# Side-chain choices for a nanobody against EngB

The target is the probable GTP-binding protein EngB, from the Terrabacteria group. The nanobody's site is a largely helical surface with an adjoining loop.

Target sequence: MEVHNVELQISAVRPDQYPEQGYPEIALVGRSNVGKSSLTNTLINRKSYARTSSQPGKTQTLNFYRVEDQLFFVDVPGYGYAKVSQKEREKWGKMIEKYITSRKELKGVISLVDARHEPTDDDITMYQYLRYYDIPVLVVATKSDKIARGKWNQHESKIKKALDFDGSSAFQMFSAQTKMGKEEVWKWIEDRMGE

Starting nanobody: QLQLVESGGGLVQAGGSLRLSCTASGFATGMGWFRQGPGKEREFVASIISYGLTIYYADSVKGRFTISRDNAKNTLYLQMNSLKSEDTAVYYCAATTSWGSLEPYRESQYSYWGKGTRVTVSS

The predicted pose of the binder on its target:
Amino acid sequence: MEVHNVELQISAVRPDQYPEQGYPEIALVGRSNVGKSSLTNTLINRKSYARTSSQPGKTQTLNFYRVEDQLFFVDVPGYGYAKVSQKEREKWGKMIEKYITSRKELKGVISLVDARHEPTDDDITMYQYLRYYDIPVLVVATKSDKIARGKWNQHESKIKKALDFDGSSAFQMFSAQTKMGKEEVWKWIEDRMGE
Amino acid sequence: QLQLVESGGGLVQAGGSLRLSCTASGFATGMGWFRQGPGKEREFVASIISYGLTIYYADSVKGRFTISRDNAKNTLYLQMNSLKSEDTAVYYCAATTSWGSLEPYRESQYSYWGKGTRVTVSS
């Protein structure tokens, strides 16, 4: 998709705040600092647009970015932040569950992992959670430019094994720095929009 | 509401073995076993968190008990070997839907509980 127009339409904490346009939605999930904002900015042809919407205070909102009046990117707060209370982790879980189980516009989830490492316990739990609810998933392994090209298949295989990867899910190595994988991610997104 | 149903309790001789099962009605980020002996407070036995990848045991059962999970069946198991009279208790299945770091030994980490299954170890 050629992207010219993007707007942060709303930061929602409750379902009654979700957009009413009826556009297809692609959610992005991942551990804090996995490169979710860098992926988002690469997809929308921006340098730092998504960065202004994240991080400065344990804000547990779903951020709805309207893209070309055709699509929402739904930025989900990063998980696995060890310095939050159990109560806050439960609130996070309830917010995500309400979204993924009730939102008809949700067409798929991009689940980000770091290509350099095995998935964390939370990465695995997130993937299995989405599969339990039969949500279409693209696993994006970020920061692939930090890995020698000859080792990419080895890293992909280790990640898939750790996740107990479902053959119906998709996988893509990605680098925001080189833009490797951008077109493949967009192709997956566009296929999900047509569902 | 996540529902938990235990089974497999019974009477067994000391030194024997028993396998407990717990079936969950939905997704849980962590599951575990607690037990309450006669006249005692409920205590931690074992847990699996991170959807089956991280396992914890109480020191009193290490090497004798094995916890496992069949994710396709949403079923938690506790294989109990080399049973002792001290293992006599009602065994409770517990689950959480909370995300992130857990304190697996604490009852407060688990919001969902089964009704329990009785294990009696005779001498």

All structures and outcomes here are computed, and none was measured in an experiment. Residues are numbered sequentially along each chain, without an antibody numbering scheme. Each variant is made from and compared with the parent sequence, the best nanobody up to that point.

## 1. T29I

Problem: Binder T29 rests against target T125. What happens when it becomes isoleucine?

Solution: The variant ranks far worse, and no reliable pose is predicted. Isoleucine's extra bulk or missing hydroxyl may be responsible, but there are no contacts to confirm either.

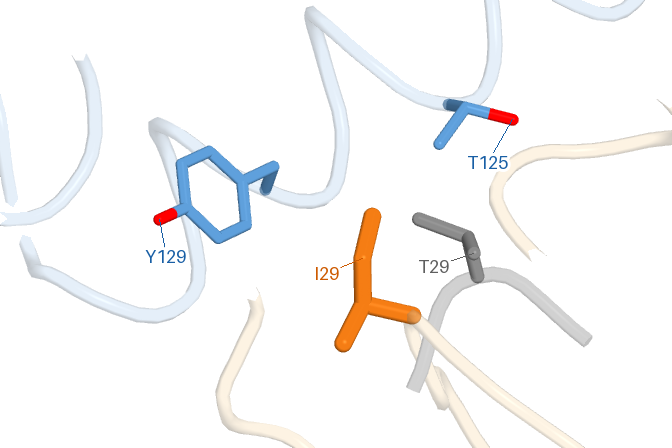
T29I near target T125 and Y129, with the old side chain gray, the new one orange and target residues blue. In every panel, a dashed line is a polar contact in that particular model; only those that persist from model to model count as bonds in the text.

## 2. Q109E

Problem: Binder Q109 hydrogen-bonds to target Q86. What does negatively charged glutamate do here?

Solution: Predicted binding is essentially unchanged, so the parent sequence stays. E109 hydrogen-bonds through its backbone to target Q86 and forms a salt bridge with target R89, while binder S111 also bonds to Q86. These gains may only compensate for the original hydrogen bond.

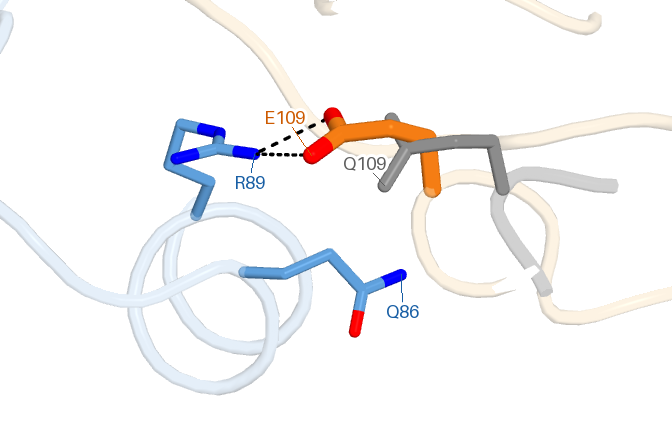
Q109E beside target Q86 and R89.

## 3. S108N/Q109E

Problem: The binder's S108 backbone and Q109 both hydrogen-bond to target Q86. How do asparagine and glutamate fare together?

Solution: This pair ranks about level with the parent sequence and is set aside. E109 again engages target Q86 and R89, while N108 only grazes Q86, so asparagine appears to add nothing.

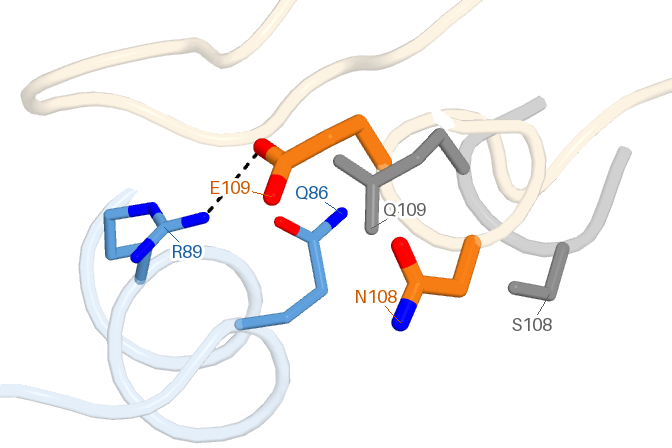
S108N/Q109E with target Q86 and R89.

## 4. L53Y

Problem: Binder L53 lies against target I124. Does a larger, aromatic tyrosine make a difference?

Solution: Predicted affinity hardly moves, and leucine stays. Y53 keeps the contact with target I124 and also reaches target D164, suggesting that leucine already supplies the useful hydrophobic packing.

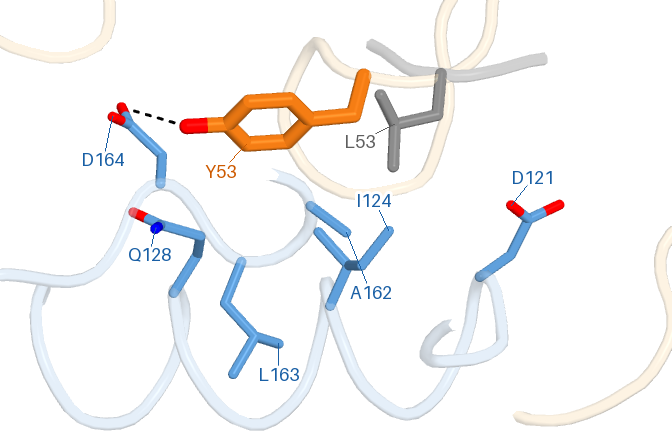
L53Y among target D121, I124, Q128 and D164.

## 5. S98A/S101N

Problem: Binder S98 only brushes target Q86, R89 and E90, while the backbone of binder S101 hydrogen-bonds to R89. What follows from alanine at 98 and asparagine at 101?

Solution: Predicted binding is improved, and this variant becomes the parent sequence. A98 settles against target R89 and E90. N101 hydrogen-bonds to the backbone of target Y81 and touches A82, although binder S108 loses its bond to target Q86. Closer packing on the helix or the new reach to the loop could explain the gain, but neither replacement is tested alone.

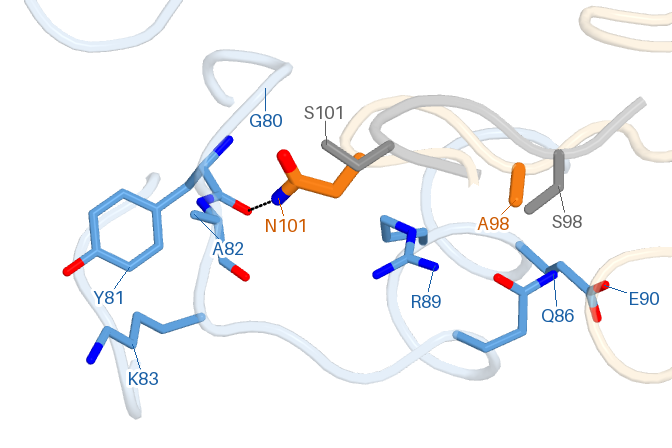
S98A/S101N near target Y81, A82, R89 and E90.

## 6. T29H/T97N

Problem: Binder T29 contacts target T125, and binder T97 skims target R89 and G93. What if they become histidine and asparagine?

Solution: The variant ranks worse. Both new residues keep the old contacts, and binder W99 gains packing with target D122, but binder S50 loses a hydrogen bond to target D121. A small shift across the interface may be the cause, though it cannot be assigned to either replacement.

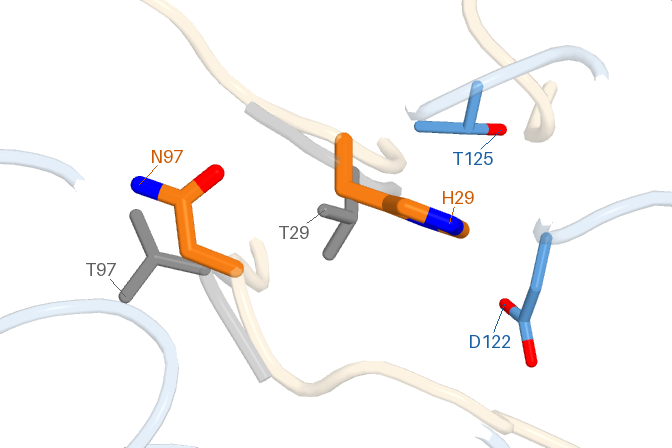
T29H/T97N with target D122 and T125.

## 7. N101G

Problem: Binder N101 bonds to the backbone of target Y81 and touches A82. What is the effect of removing its side chain?

Solution: Predicted binding is about the same, and the parent sequence keeps asparagine. G101 makes only glancing contact with target R89. Binder S50 gains a hydrogen bond to the backbone of target D121, while binder Q109 loses one to target Q86. The asparagine's loop contacts seem dispensable, hinting that A98 matters more in variant 5.

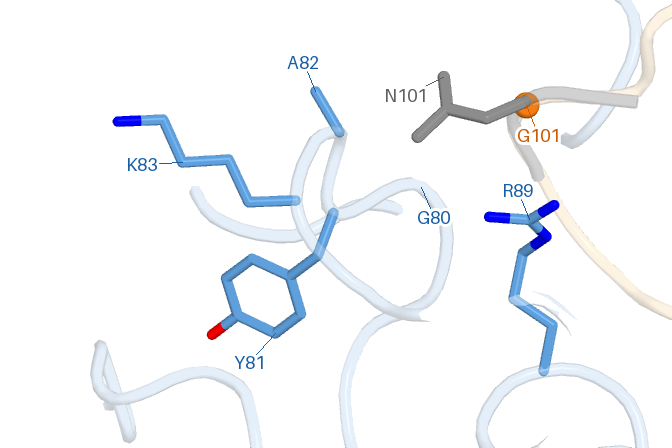
N101G near target G80, Y81, A82 and R89.

## 8. W99Y

Problem: Binder W99 nestles among target W92, T125, M126 and Y129, and its backbone bonds to target R89. How does tyrosine, another aromatic residue, compare?

Solution: It ranks far worse, with no trustworthy model of the complex. Tyrosine's smaller ring probably cannot cover the largely nonpolar surface that tryptophan spans.

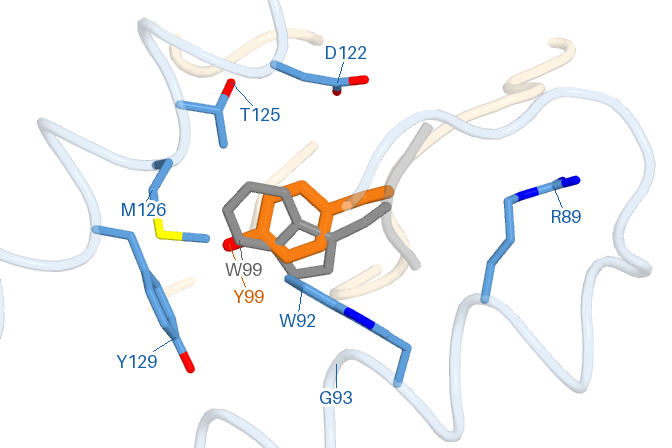
W99Y laid onto the parent sequence's pose, with target W92, T125, M126 and Y129.

## 9. Q109E

Problem: With A98 and N101 in place, binder Q109 hydrogen-bonds to target Q86 through both backbone and side chain. What does glutamate do in this setting?

Solution: Predicted affinity increases greatly, and Q109E joins the parent sequence. E109 keeps the backbone bond and forms a salt bridge with target R89. Binder W99 gains a backbone-to-backbone hydrogen bond with R89 and binder S111 bonds to target Q86, while binder F27 loses contact with target Y133.

The same salt bridge brings no gain in variants 2 and 3, so it cannot be the whole explanation. S98A/S101N may position the binder loop so that charge pairing and backbone bonding reinforce each other.

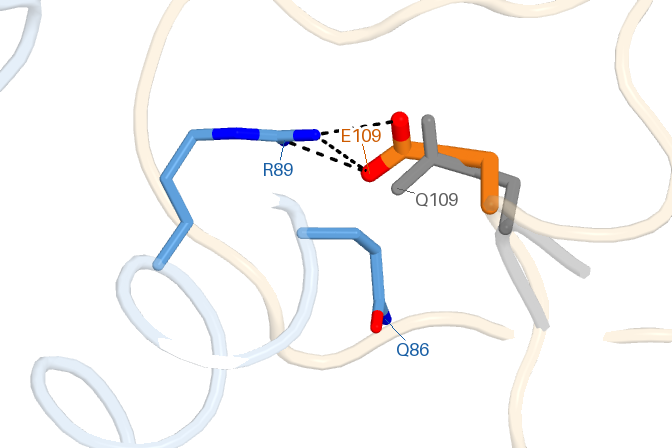
Q109E next to target Q86 and R89.

## 10. W99L

Problem: Binder W99 contacts target W92, T125, M126 and Y129 and shares a backbone hydrogen bond with target R89. How does aliphatic leucine perform?

Solution: Predicted binding is sharply reduced. L99 touches target Y79, W92, T125 and M126, but loses Y129 and the bond to R89. Binder S50 and S111 also lose hydrogen bonds, despite new contacts from binder F27 and N74. Hydrophobicity without tryptophan's broad, flat shape appears insufficient.

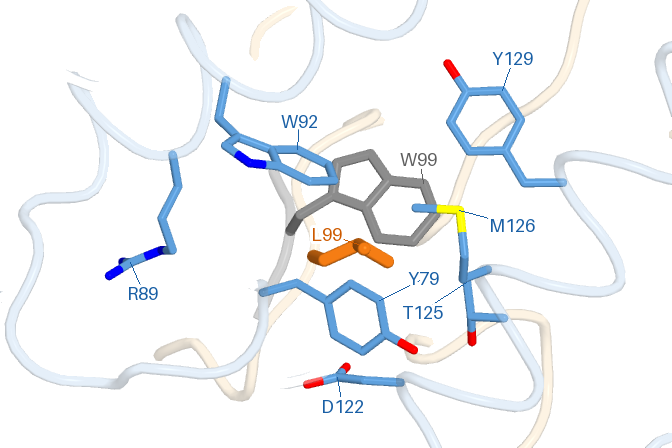
W99L among target Y79, W92, T125, M126 and Y129.

## 11. Y51S

Problem: Binder Y51 leans on target Q128. What comes of exchanging its ring for a small serine?

Solution: The variant ranks better and becomes the parent sequence. S51 hydrogen-bonds to target D121 and fits against D121 and I124. Binder S50 trades its bond to D121 for backbone and side-chain bonds to target Q128. Removing the ring plausibly makes room for this polar network.

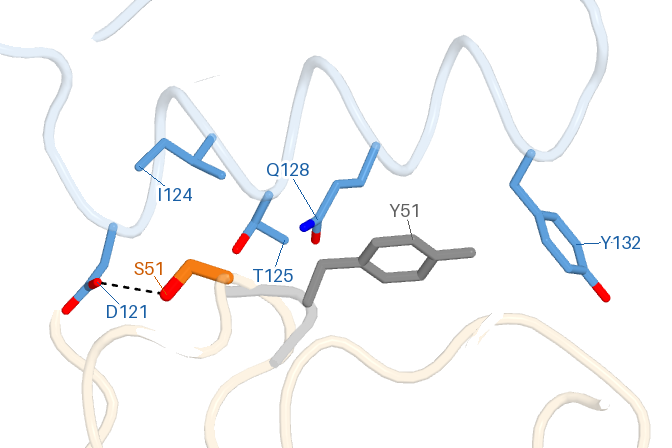
Y51S with target D121, I124 and Q128.

## 12. S108Q

Problem: Binder S108 now has only marginal contact with target Q86. Does a longer glutamine change anything?

Solution: The ranking is effectively unchanged, and serine is retained. Q108 scarcely reaches target Q86 either, as expected for a position at the edge of the interface.

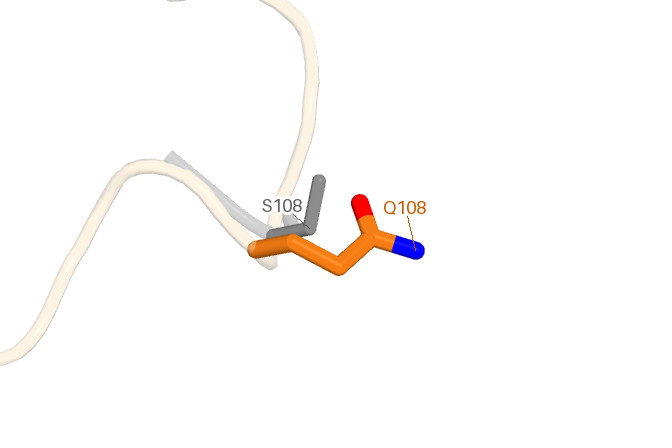
S108Q, with no target residue close enough to be drawn.

## 13. F27N

Problem: Binder F27 lies across target T125, Q128, Y129 and Y132. What does polar asparagine do in its place?

Solution: The replacement is predicted to destabilize the complex severely. N27 retains only target Y132. Binder S50 shifts from target Q128 toward D121, I124 and T125, and binder S51 loses its bond to D121. The phenyl ring likely both covers this helical face and holds nearby polar contacts in register.

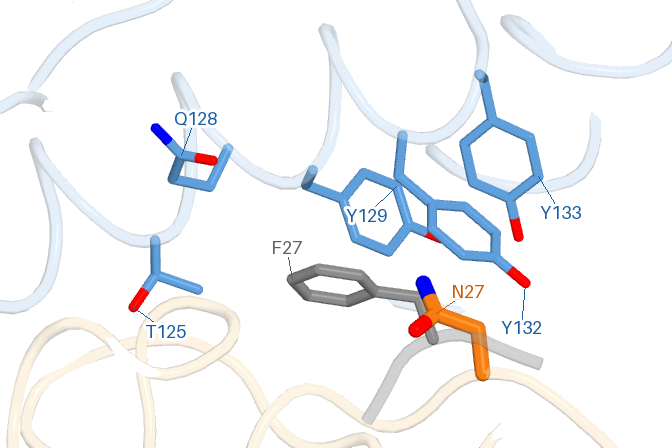
F27N beside target T125, Q128, Y129 and Y132.

## 14. T54A

Problem: Binder T54 hydrogen-bonds to target D121. How does alanine fare there?

Solution: Predicted affinity decreases. A54 hardly meets target D121, and binder N101 loses a bond to the backbone of target G80. The likely cost is the threonine hydroxyl, a good hydrogen-bond donor for a carboxylate.

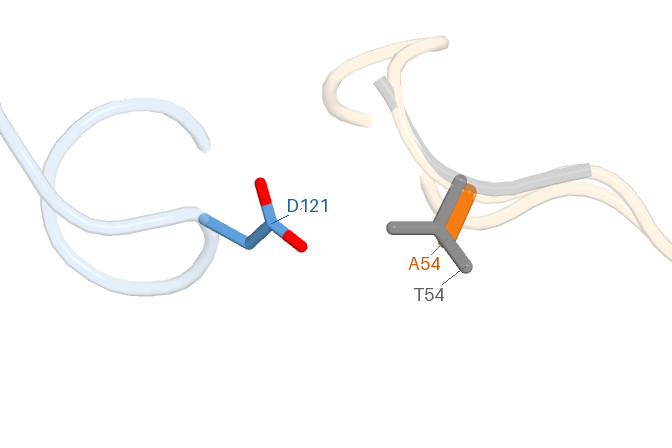
T54A beside target D121.

## 15. W99M

Problem: Binder W99 still sits against target W92, T125, M126 and Y129, with its backbone bonded to that of target R89. What happens with flexible methionine?

Solution: The variant ranks far worse. M99 contacts target Y79, T125 and M126 but gives up W92, Y129 and the backbone bond. Binder A98 also loses target E90. Like tyrosine and leucine, methionine seems too small to fill the space that tryptophan occupies.

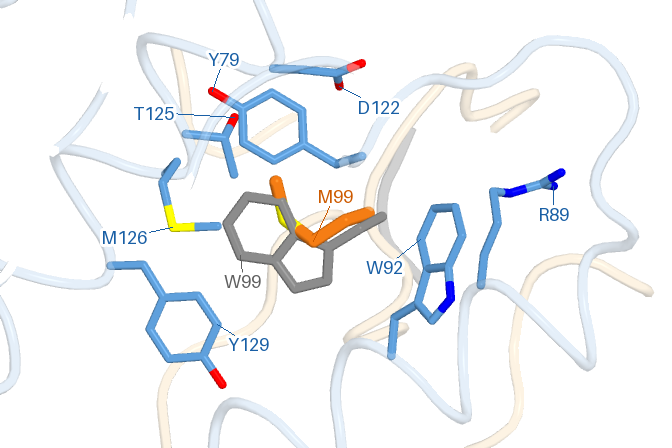
W99M among target Y79, W92, T125, M126 and Y129.

## 16. G26M/F27A

Problem: Binder G26 lightly brushes target Y132, while binder F27 covers target T125, Q128, Y129 and Y132. What results from methionine at 26 and alanine at 27?

Solution: Predicted binding is greatly reduced. M26 only grazes target E97, A27 keeps just target Y129 and Y132, and binder S50 loses its bonds to target Q128. Loss of the ring would fit the F27N result, although M26 may contribute too.

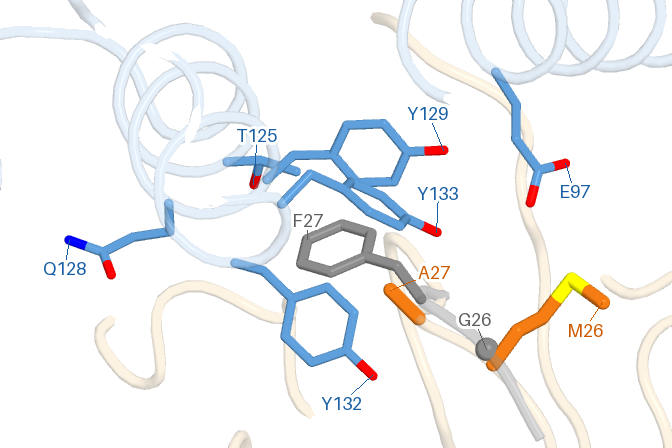
G26M/F27A near target E97, T125, Q128, Y129 and Y132.

## 17. S111Y

Problem: Binder S111 hydrogen-bonds to target Q86 and E90. How does tyrosine, with its hydroxyl on a ring, compare?

Solution: It ranks worse. Y111 rests against both target residues without hydrogen-bonding to them, although binder T97 and the A98 backbone gain bonds to target E90. The ring probably carries the hydroxyl too far out for these polar partners.

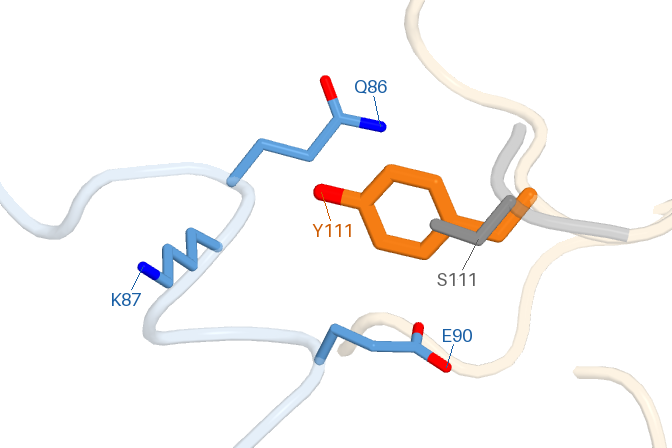
S111Y with target Q86, K87 and E90.

## What EngB wants from a binder

The best design is variant 11, which carries Y51S/S98A/S101N/Q109E. It ranks far better than the starting nanobody, and its interface is predicted with confidence.

Final sequence: QLQLVESGGGLVQAGGSLRLSCTASGFATGMGWFRQGPGKEREFVASIISSGLTIYYADSVKGRFTISRDNAKNTLYLQMNSLKSEDTAVYYCAATTAWGNLEPYRESEYSYWGKGTRVTVSS

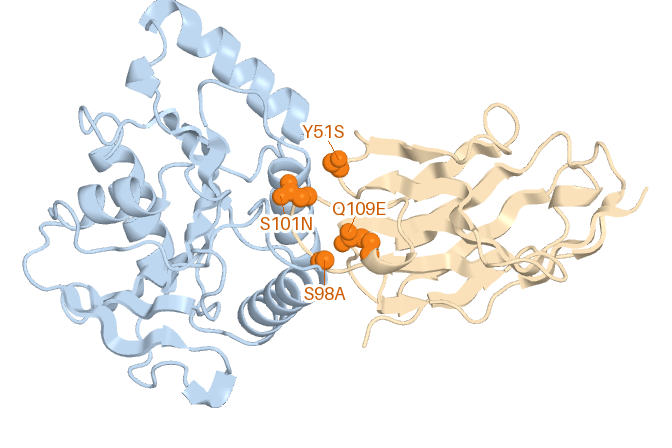
The final complex, with the target pale blue, the binder pale orange and side chains that differ from the start as orange spheres.

The predictions favor an aromatic core on the binder: tryptophan at 99 against target W92, T125, M126 and Y129, and phenylalanine at 27 across target T125, Q128, Y129 and Y132. Beside them, threonine is the best residue tried at binder position 29.

Around this core, they favor small hydroxyl-bearing side chains. Binder S51 and T54 bond to target D121, binder S50 to target Q128, and binder S111 to target Q86 and E90. Glutamate at binder position 109 complements target R89, though its predicted benefit appears only with A98 and N101 present.

Binder positions 53, 101 and 108 look more tolerant. The changes to avoid, according to the predictions, are shrinking W99 or F27, enlarging T29, removing the hydroxyl of T54, and placing a bulky tyrosine at 51 or 111, where serine can form hydrogen bonds.